Changing a minibinder against a Sphingomonas peptidase A2 protein

The target is a peptidase A2 domain-containing protein from Sphingomonas, and the sequence used here may be a single domain of it.

Target sequence: MTFAQPHVLRINRDPWGGHFVAAMMVNGVRIRAIVDTGAAYTILSADDARATGADRAVQREETAIGIGGYTRLGVARVASVEIGGQSLGRMAMRIGQRGMPYTLLGQPEIARLGRVTIEDGVMTITPRALTTQLAMR

The starting design is an 85-residue minibinder: MRPPLTIEEFVRITMQFPIHEAPDGRLIPERERMLAKVAELNRPQLRVLERLLRRQIRRLRRSGRDPEVLRVFEEMLAEVRRRLA

Here is the predicted structure of the unmutated complex.
């Protein structure tokens, strides 16, 4: 078995909307997601769910509550997720309703990736192993 | 190729709150996490959030339901206003 070495993620703020966008692999399919440290859940857009096959792996529904009210979202069992050289393995991912244009990478997944720092329009996510090494300097 | 998000679309997508439904159906907000989301927004995004929070607070006050969520939304609005001042 071989896996990628975790590394520091550096994500520039998107010039159009001021948000951070990262690439991730879901079931081997590369997608882009808005990185949101305050989001309670990772939510796949309907298009990304289709592209990754997650829409065919829905096991249940849950209520998601946002500023616009609440909705019922499908929860899919996704076989593999990888971000920044880290495999998060199999995990549950929510599927957004039609009209949600982008996938949202939420706080639980970001916390598993490492420590988040935002400075001068750059988001840096440092894996915990590397954080210990940097702190010893 | 996907078009860039508008500021309003961004706020609507990212303001997904950690609010849990108890077995009796009451909505229980994770207050600290909800308030922390305000610190992540820039000023144009905060103006959108202010408008949307005011709308939701009016709805909750009118309905009389979910007082714990209302209380946290009111705290969030106060924080938004402090940051916009």

The site spans strands and loops of the target. It includes the region around H19, V21 and I34, the loop holding D36, the stretch from T63 to L73, and the loop from M100 to L104. Nothing here comes from a binding experiment: every structure and outcome is computed. Each trial changes the running best, initially the starting design, and is compared with it.

What does V11I do in the binder's first helix, where V11 only grazes target I67? It is predicted to boost binding greatly, and it becomes part of the running best. I11 also only grazes I67, so the contacts do not explain the gain.

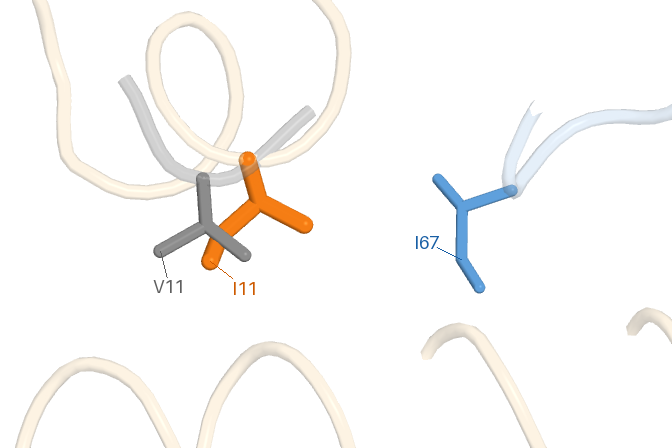
V11I beside target I67, with the old side chain gray, the new one orange and target residues blue. These views use one predicted model apiece and draw its polar contacts as dashes; the text goes by what most predictions agree on, which may be fewer bonds.

In the second helix, K37 forms a salt bridge with target D36 and rests against G38. How does K37E fare? Predicted binding is sharply diminished. E37 still meets G38, but the salt bridge is gone, and placing a negative charge near the aspartate probably turns attraction into repulsion.

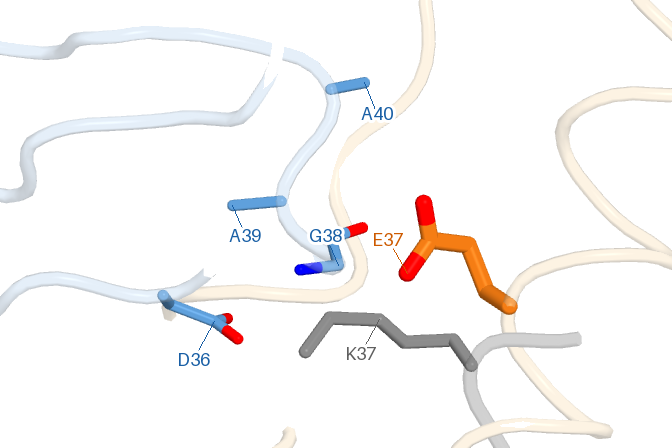
K37E with target D36, G38, A39 and A40.

What happens with Q16W, at a binder loop position that lies against target I43? Predicted binding stays about the same, and the running best keeps Q16. The tryptophan touches target I43, A64, I65, G66, T71 and M100, while binder contacts with target M100 and Y70 are lost elsewhere. A large ring evidently fits here, but touching more of the target need not be an improvement.

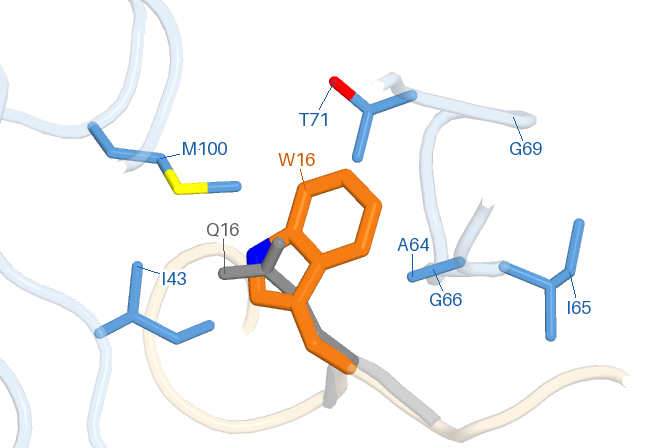
Q16W with target I43, A64, I65, G66, T71 and M100.

Near the binder's N-terminus, R2 hydrogen-bonds to the backbone of target P101 and leans on Y102, while R33 in the second helix lies against target A40. What comes of R2V+R33D? The pair is predicted to diminish binding. V2 meets target V21 and Y102 without the hydrogen bond, and D33 hardly reaches A40. The shorter, acidic side chain may suit the neighbourhood of target D36 poorly, but the two effects cannot be separated.

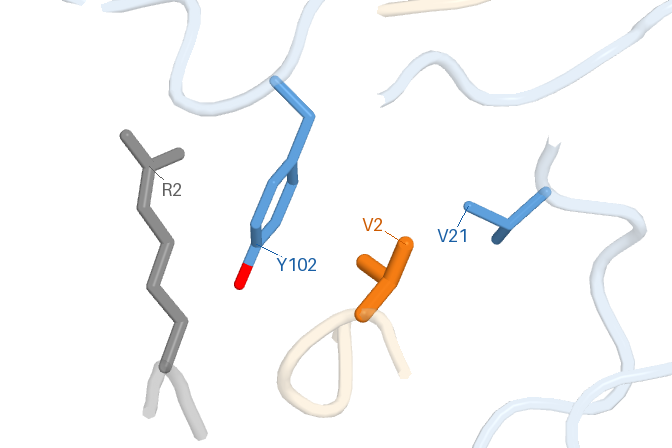
R2V with target V21 and Y102, the old binder laid onto the new pose.

Binder M15, in a loop, meets target I67 through both packing and a backbone hydrogen bond. What does M15P do? It is predicted to diminish binding severely, and the variant has no reliably modelled position on the target. Proline lacks a backbone NH and restricts the chain's shape, either of which could disrupt the way this loop lies along the target.

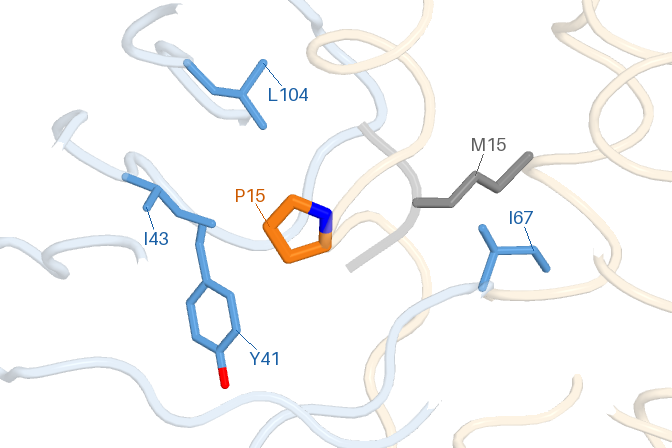
M15P laid onto the earlier design's pose, with target Y41, I43, I67 and L104.

How does I13F+E40R turn out, given that binder I13 nestles against target M100, P101 and L104, and binder E40 sits near the like charge of target D36? The combination is predicted to diminish binding greatly. F13 retains only P101, and R40 just brushes target T37 and G38. The rigid ring may fit this hydrophobic patch less well than isoleucine, though either change could be responsible.

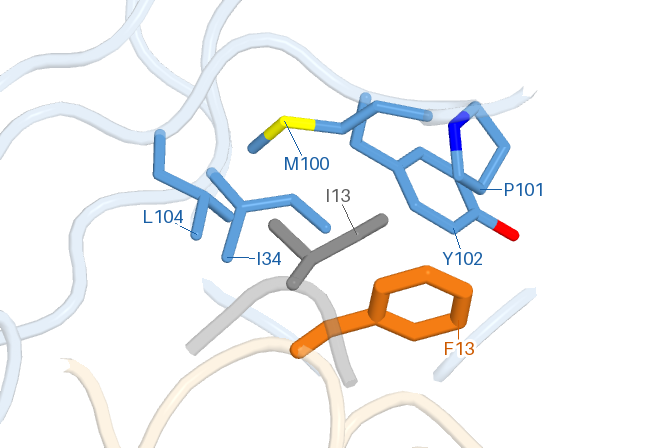
I13F with target I34, M100, P101, Y102 and L104.

What about R2P+P3F, where binder R2 contacts target P101 and Y102, and binder P3 makes a backbone hydrogen bond to Y102? Together they are predicted to boost binding greatly, and both join V11I in the running best. P2 rests on target W16, and F3 lies across target V21, R32, I34 and Y102. Binder P4 now supplies the backbone bond to Y102, and binder I11 settles against target I67. Covering a largely hydrophobic patch with an aromatic ring is a plausible benefit, although neither change is tested alone.

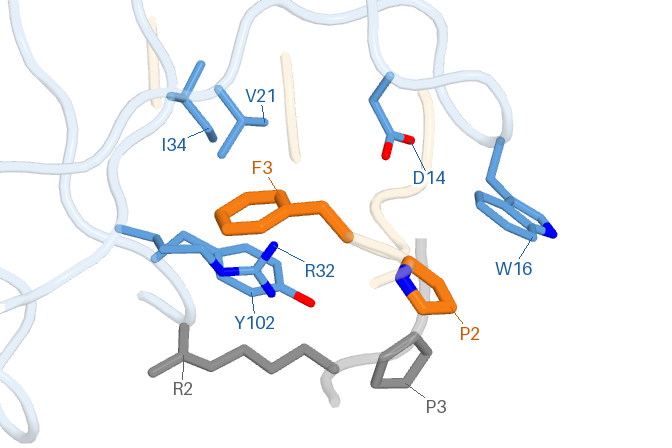
R2P+P3F with target W16, V21, R32, I34 and Y102, the old binder laid onto the new pose.

L5, in the same binder loop, fits against target H19, I34 and Y102. What is the effect of L5W? Predicted binding is heavily diminished. W5 keeps those partners, but binder I13 loses target I34 and binder I11 loses target I67. The bulkier ring may nudge the first helix out of its seat.

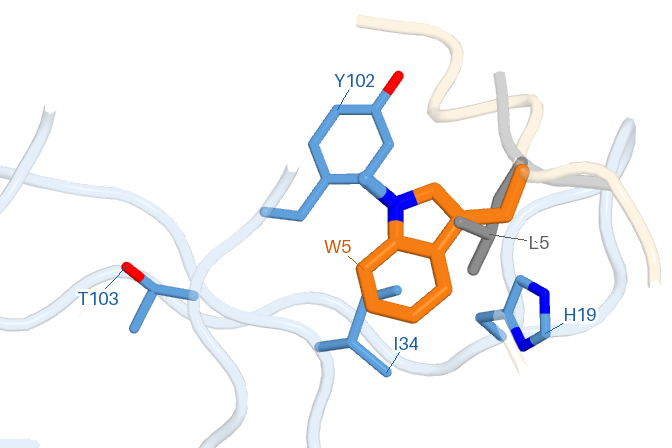
L5W with target H19, I34, Y102 and T103.

Binder F10 sits against target H19 from the first helix, and binder P18 against target Y41 from the following loop. How does F10K+P18F do? It is predicted to diminish binding by a wide margin. K10 still reaches H19, while F18 leaves Y41 for G66 and a backbone bond with target I65. Binder P4 and L5 also lose contacts. Loss of the aromatic face at 10 or the rigid proline at 18 could each contribute.

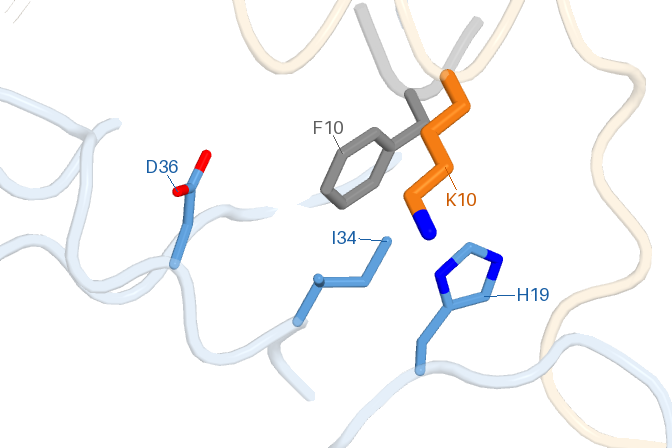
F10K with target H19, I34 and D36.

What follows from D66F, in a binder loop where D66 both touches target Y70 and hydrogen-bonds to it? This change is predicted to diminish binding. F66 stays against the tyrosine but has no polar group to make the hydrogen bond, and ring contact apparently does not make up for it.

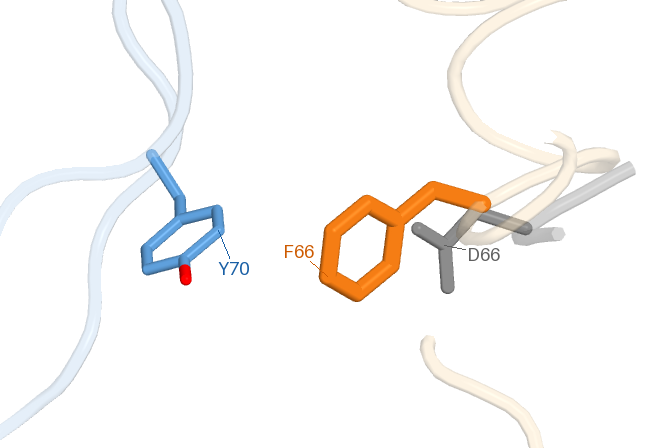
D66F beside target Y70.

With binder F3 covering target V21, R32, I34 and Y102, and binder D66 bonded to target Y70, what does F3M+D66E do? Predicted binding is greatly diminished. M3 only skims Y102, and binder P2 loses target W16. E66 touches Y70 without the hydrogen bond, despite keeping the charge. Shape and length seem to matter beyond chemical class, though the loss cannot be divided between the changes.

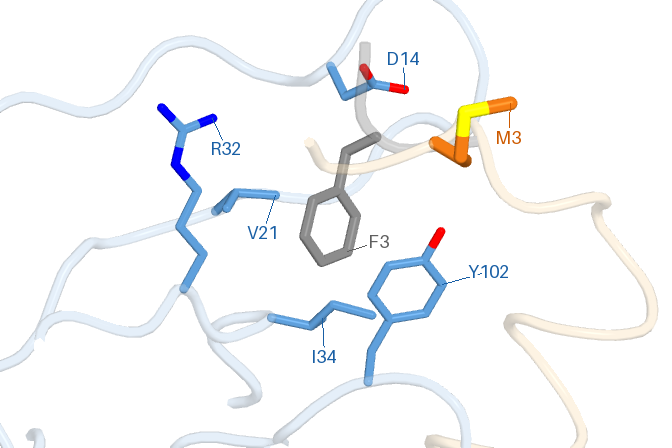
F3M with target V21, R32, I34 and Y102.

Q56, in the binder's third helix, lightly brushes target I67, G68 and G69. How does Q56N compare? It is predicted to diminish binding. The shorter amide gains a hydrogen bond to the backbone of I67, so the contacts offer no clear reason for the decline.

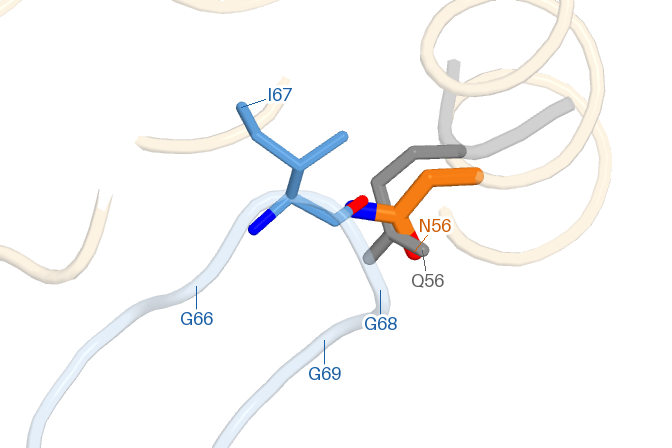
Q56N with target G66, I67, G68 and G69.

And what does Q56F do in place of the same light contact? Here predicted binding is diminished far more. F56 presses on target G66, I67 and G69, and the binder shifts, losing the contacts of its P2, P4 and I11 with target W16, Y102 and I67. Together with Q56N, this suggests that closer engagement of this glycine-rich loop from position 56 does not help.

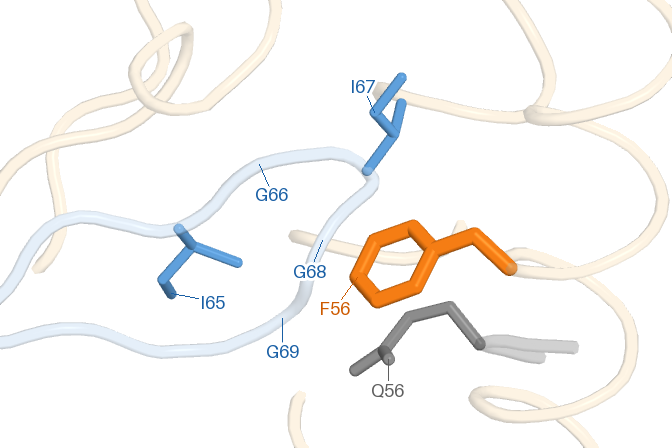
Q56F with target I65, G66, I67, G68 and G69.

Binder F17 pairs its backbone with that of target I65. What happens with F17M? The change is predicted to diminish binding greatly. The backbone bond survives, but binder P2, I11 and I13 lose their contacts with target W16, I67 and I34. The phenylalanine may help shape the binder's own loop, a role that contacts with the target would not reveal.

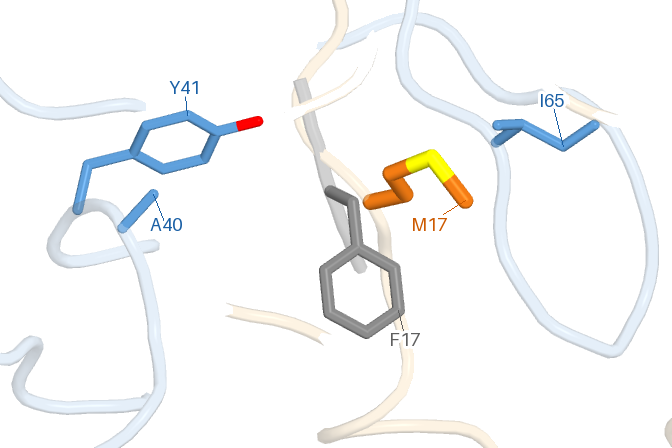
F17M with target A40, Y41 and I65.

What is the result of P18K, which replaces the binder proline lying against target Y41? Predicted binding is strongly diminished. K18 forms a salt bridge with target D36 and touches G38, but the binder moves, and its Q16 loses target I43. As with P18F, position 18 leaves Y41, which suggests that proline holds the loop in a useful shape.

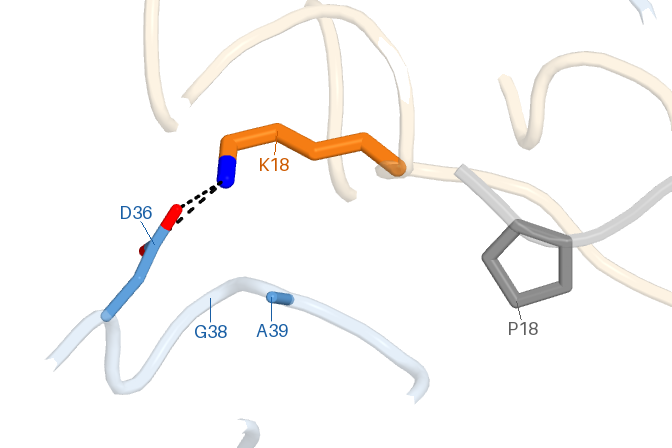
P18K with target D36, G38 and A39, the old binder laid onto the new pose.

How does R33N fare, given that binder R33 lies against target A40? It is predicted to diminish binding substantially. N33 makes only glancing contact with target G38 and A40, and binder I11, I13 and Q16 lose contacts too. Both asparagine and the earlier aspartate fall short of A40, so arginine's reach, and perhaps its charge, seems useful.

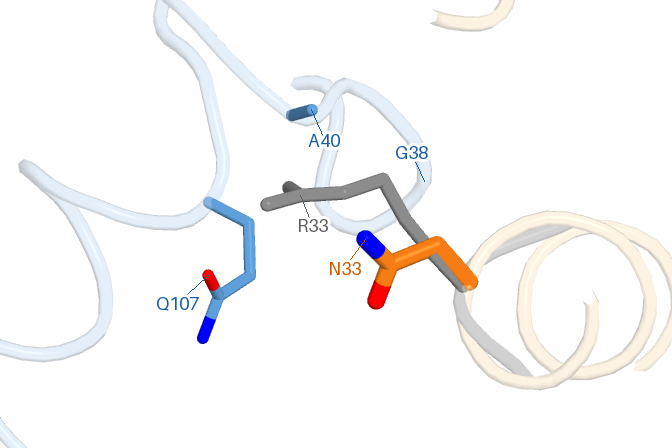
R33N with target G38, A40 and Q107, the old binder laid onto the new pose.

Binder F3 spans target V21, R32, I34 and Y102, while binder E40 lies near target D36. What does F3S+E40R bring? The two together are predicted to diminish binding greatly. S3 makes a backbone hydrogen bond to Y102 but leaves the patch uncovered, and R40 hydrogen-bonds to target T37. The missing ring is a likely cause, as with F3M, but E40R also appeared in an earlier losing pair and may contribute.

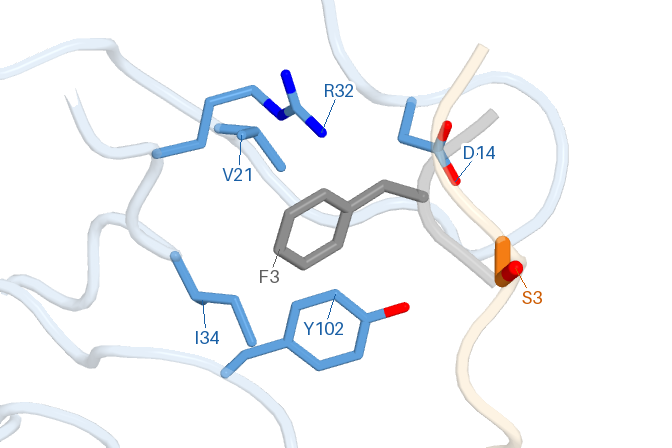
F3S with target V21, R32, I34 and Y102.

What does Q16A do to the position where binder Q16 rests on target I43? Predicted binding is sharply diminished. Alanine is only in faint contact with I43 and its surroundings. Since tryptophan was tolerated in an earlier design, this position probably needs enough side chain to reach the target surface.

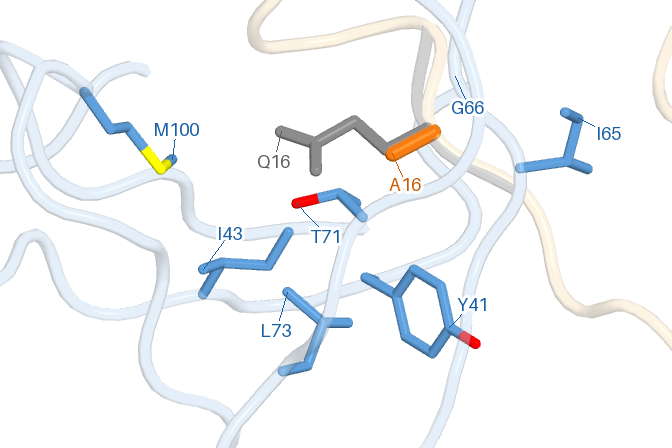
Q16A with target Y41, I43, I65 and G66.

Binder F17 makes its backbone bond with target I65, and L53 in the third helix just grazes target I67. How does F17T+L53Y turn out? It is predicted to diminish binding greatly. T17 loses the bond and instead meets target I43, A64 and L73, while Y53 lies against I67. Binder P2, P4 and L5 also lose contacts. A rearranged loop is a plausible cause, but the part played by L53Y is unknown.

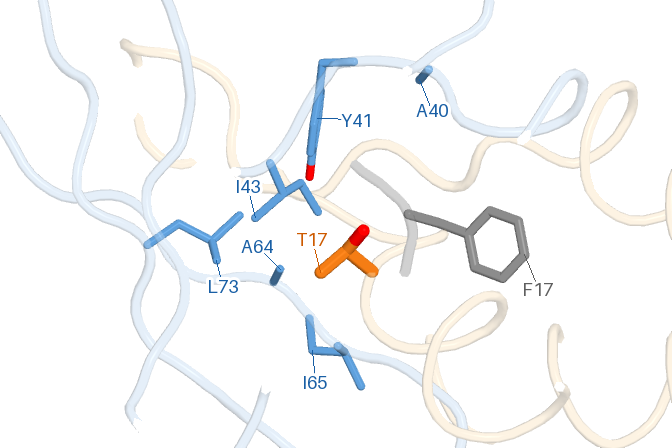
F17T with target I43, A64, I65 and L73.

The best design overall carries R2P+P3F+V11I. It is predicted to bind far better than the starting design, and its interface is modelled with confidence.

Final sequence: MPFPLTIEEFIRITMQFPIHEAPDGRLIPERERMLAKVAELNRPQLRVLERLLRRQIRRLRRSGRDPEVLRVFEEMLAEVRRRLA

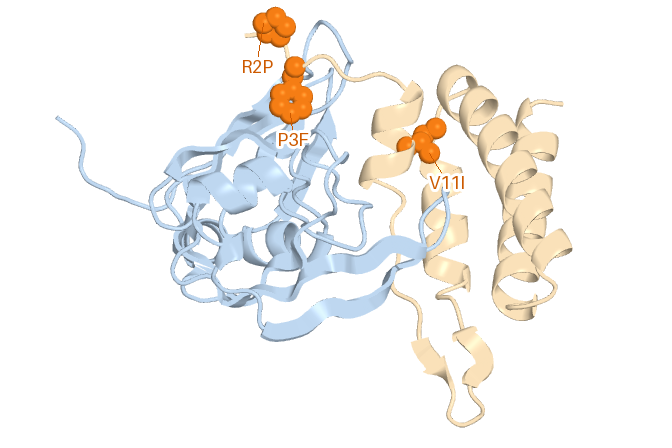
The whole final complex, with the target pale blue, the binder pale orange and the side chains that differ from the start as orange spheres.

Against this target, the predictions favor hydrophobic side chains of well-matched size at the binder's N-terminal end. P2 rests on target W16, the aromatic F3 covers target V21, I34 and Y102, and L5 fits better than tryptophan. In the first helix, isoleucine is preferred to valine at 11, beside target I67. F10 against target H19 and I13 against target M100, P101 and L104 also look worth keeping, though they were changed only in pairs.

In the binder loop that follows, the predictions favor avoiding proline at 15, a side chain larger than alanine at 16 to reach target I43, phenylalanine at 17 with its backbone paired to target I65, and proline at 18 against target Y41. The preferred polar binder residues are K37 opposite target D36, the long R33 at target A40, D66 bonded to target Y70, and Q56 lying lightly beside the glycine-rich loop.

The changes to avoid, by these predictions, are a negative charge at binder position 37, extra bulk at 5 or 56, and short side chains at 16 or 33. A new hydrogen bond or salt bridge is not enough by itself, especially when it comes at the expense of the packing that seats the rest of the binder.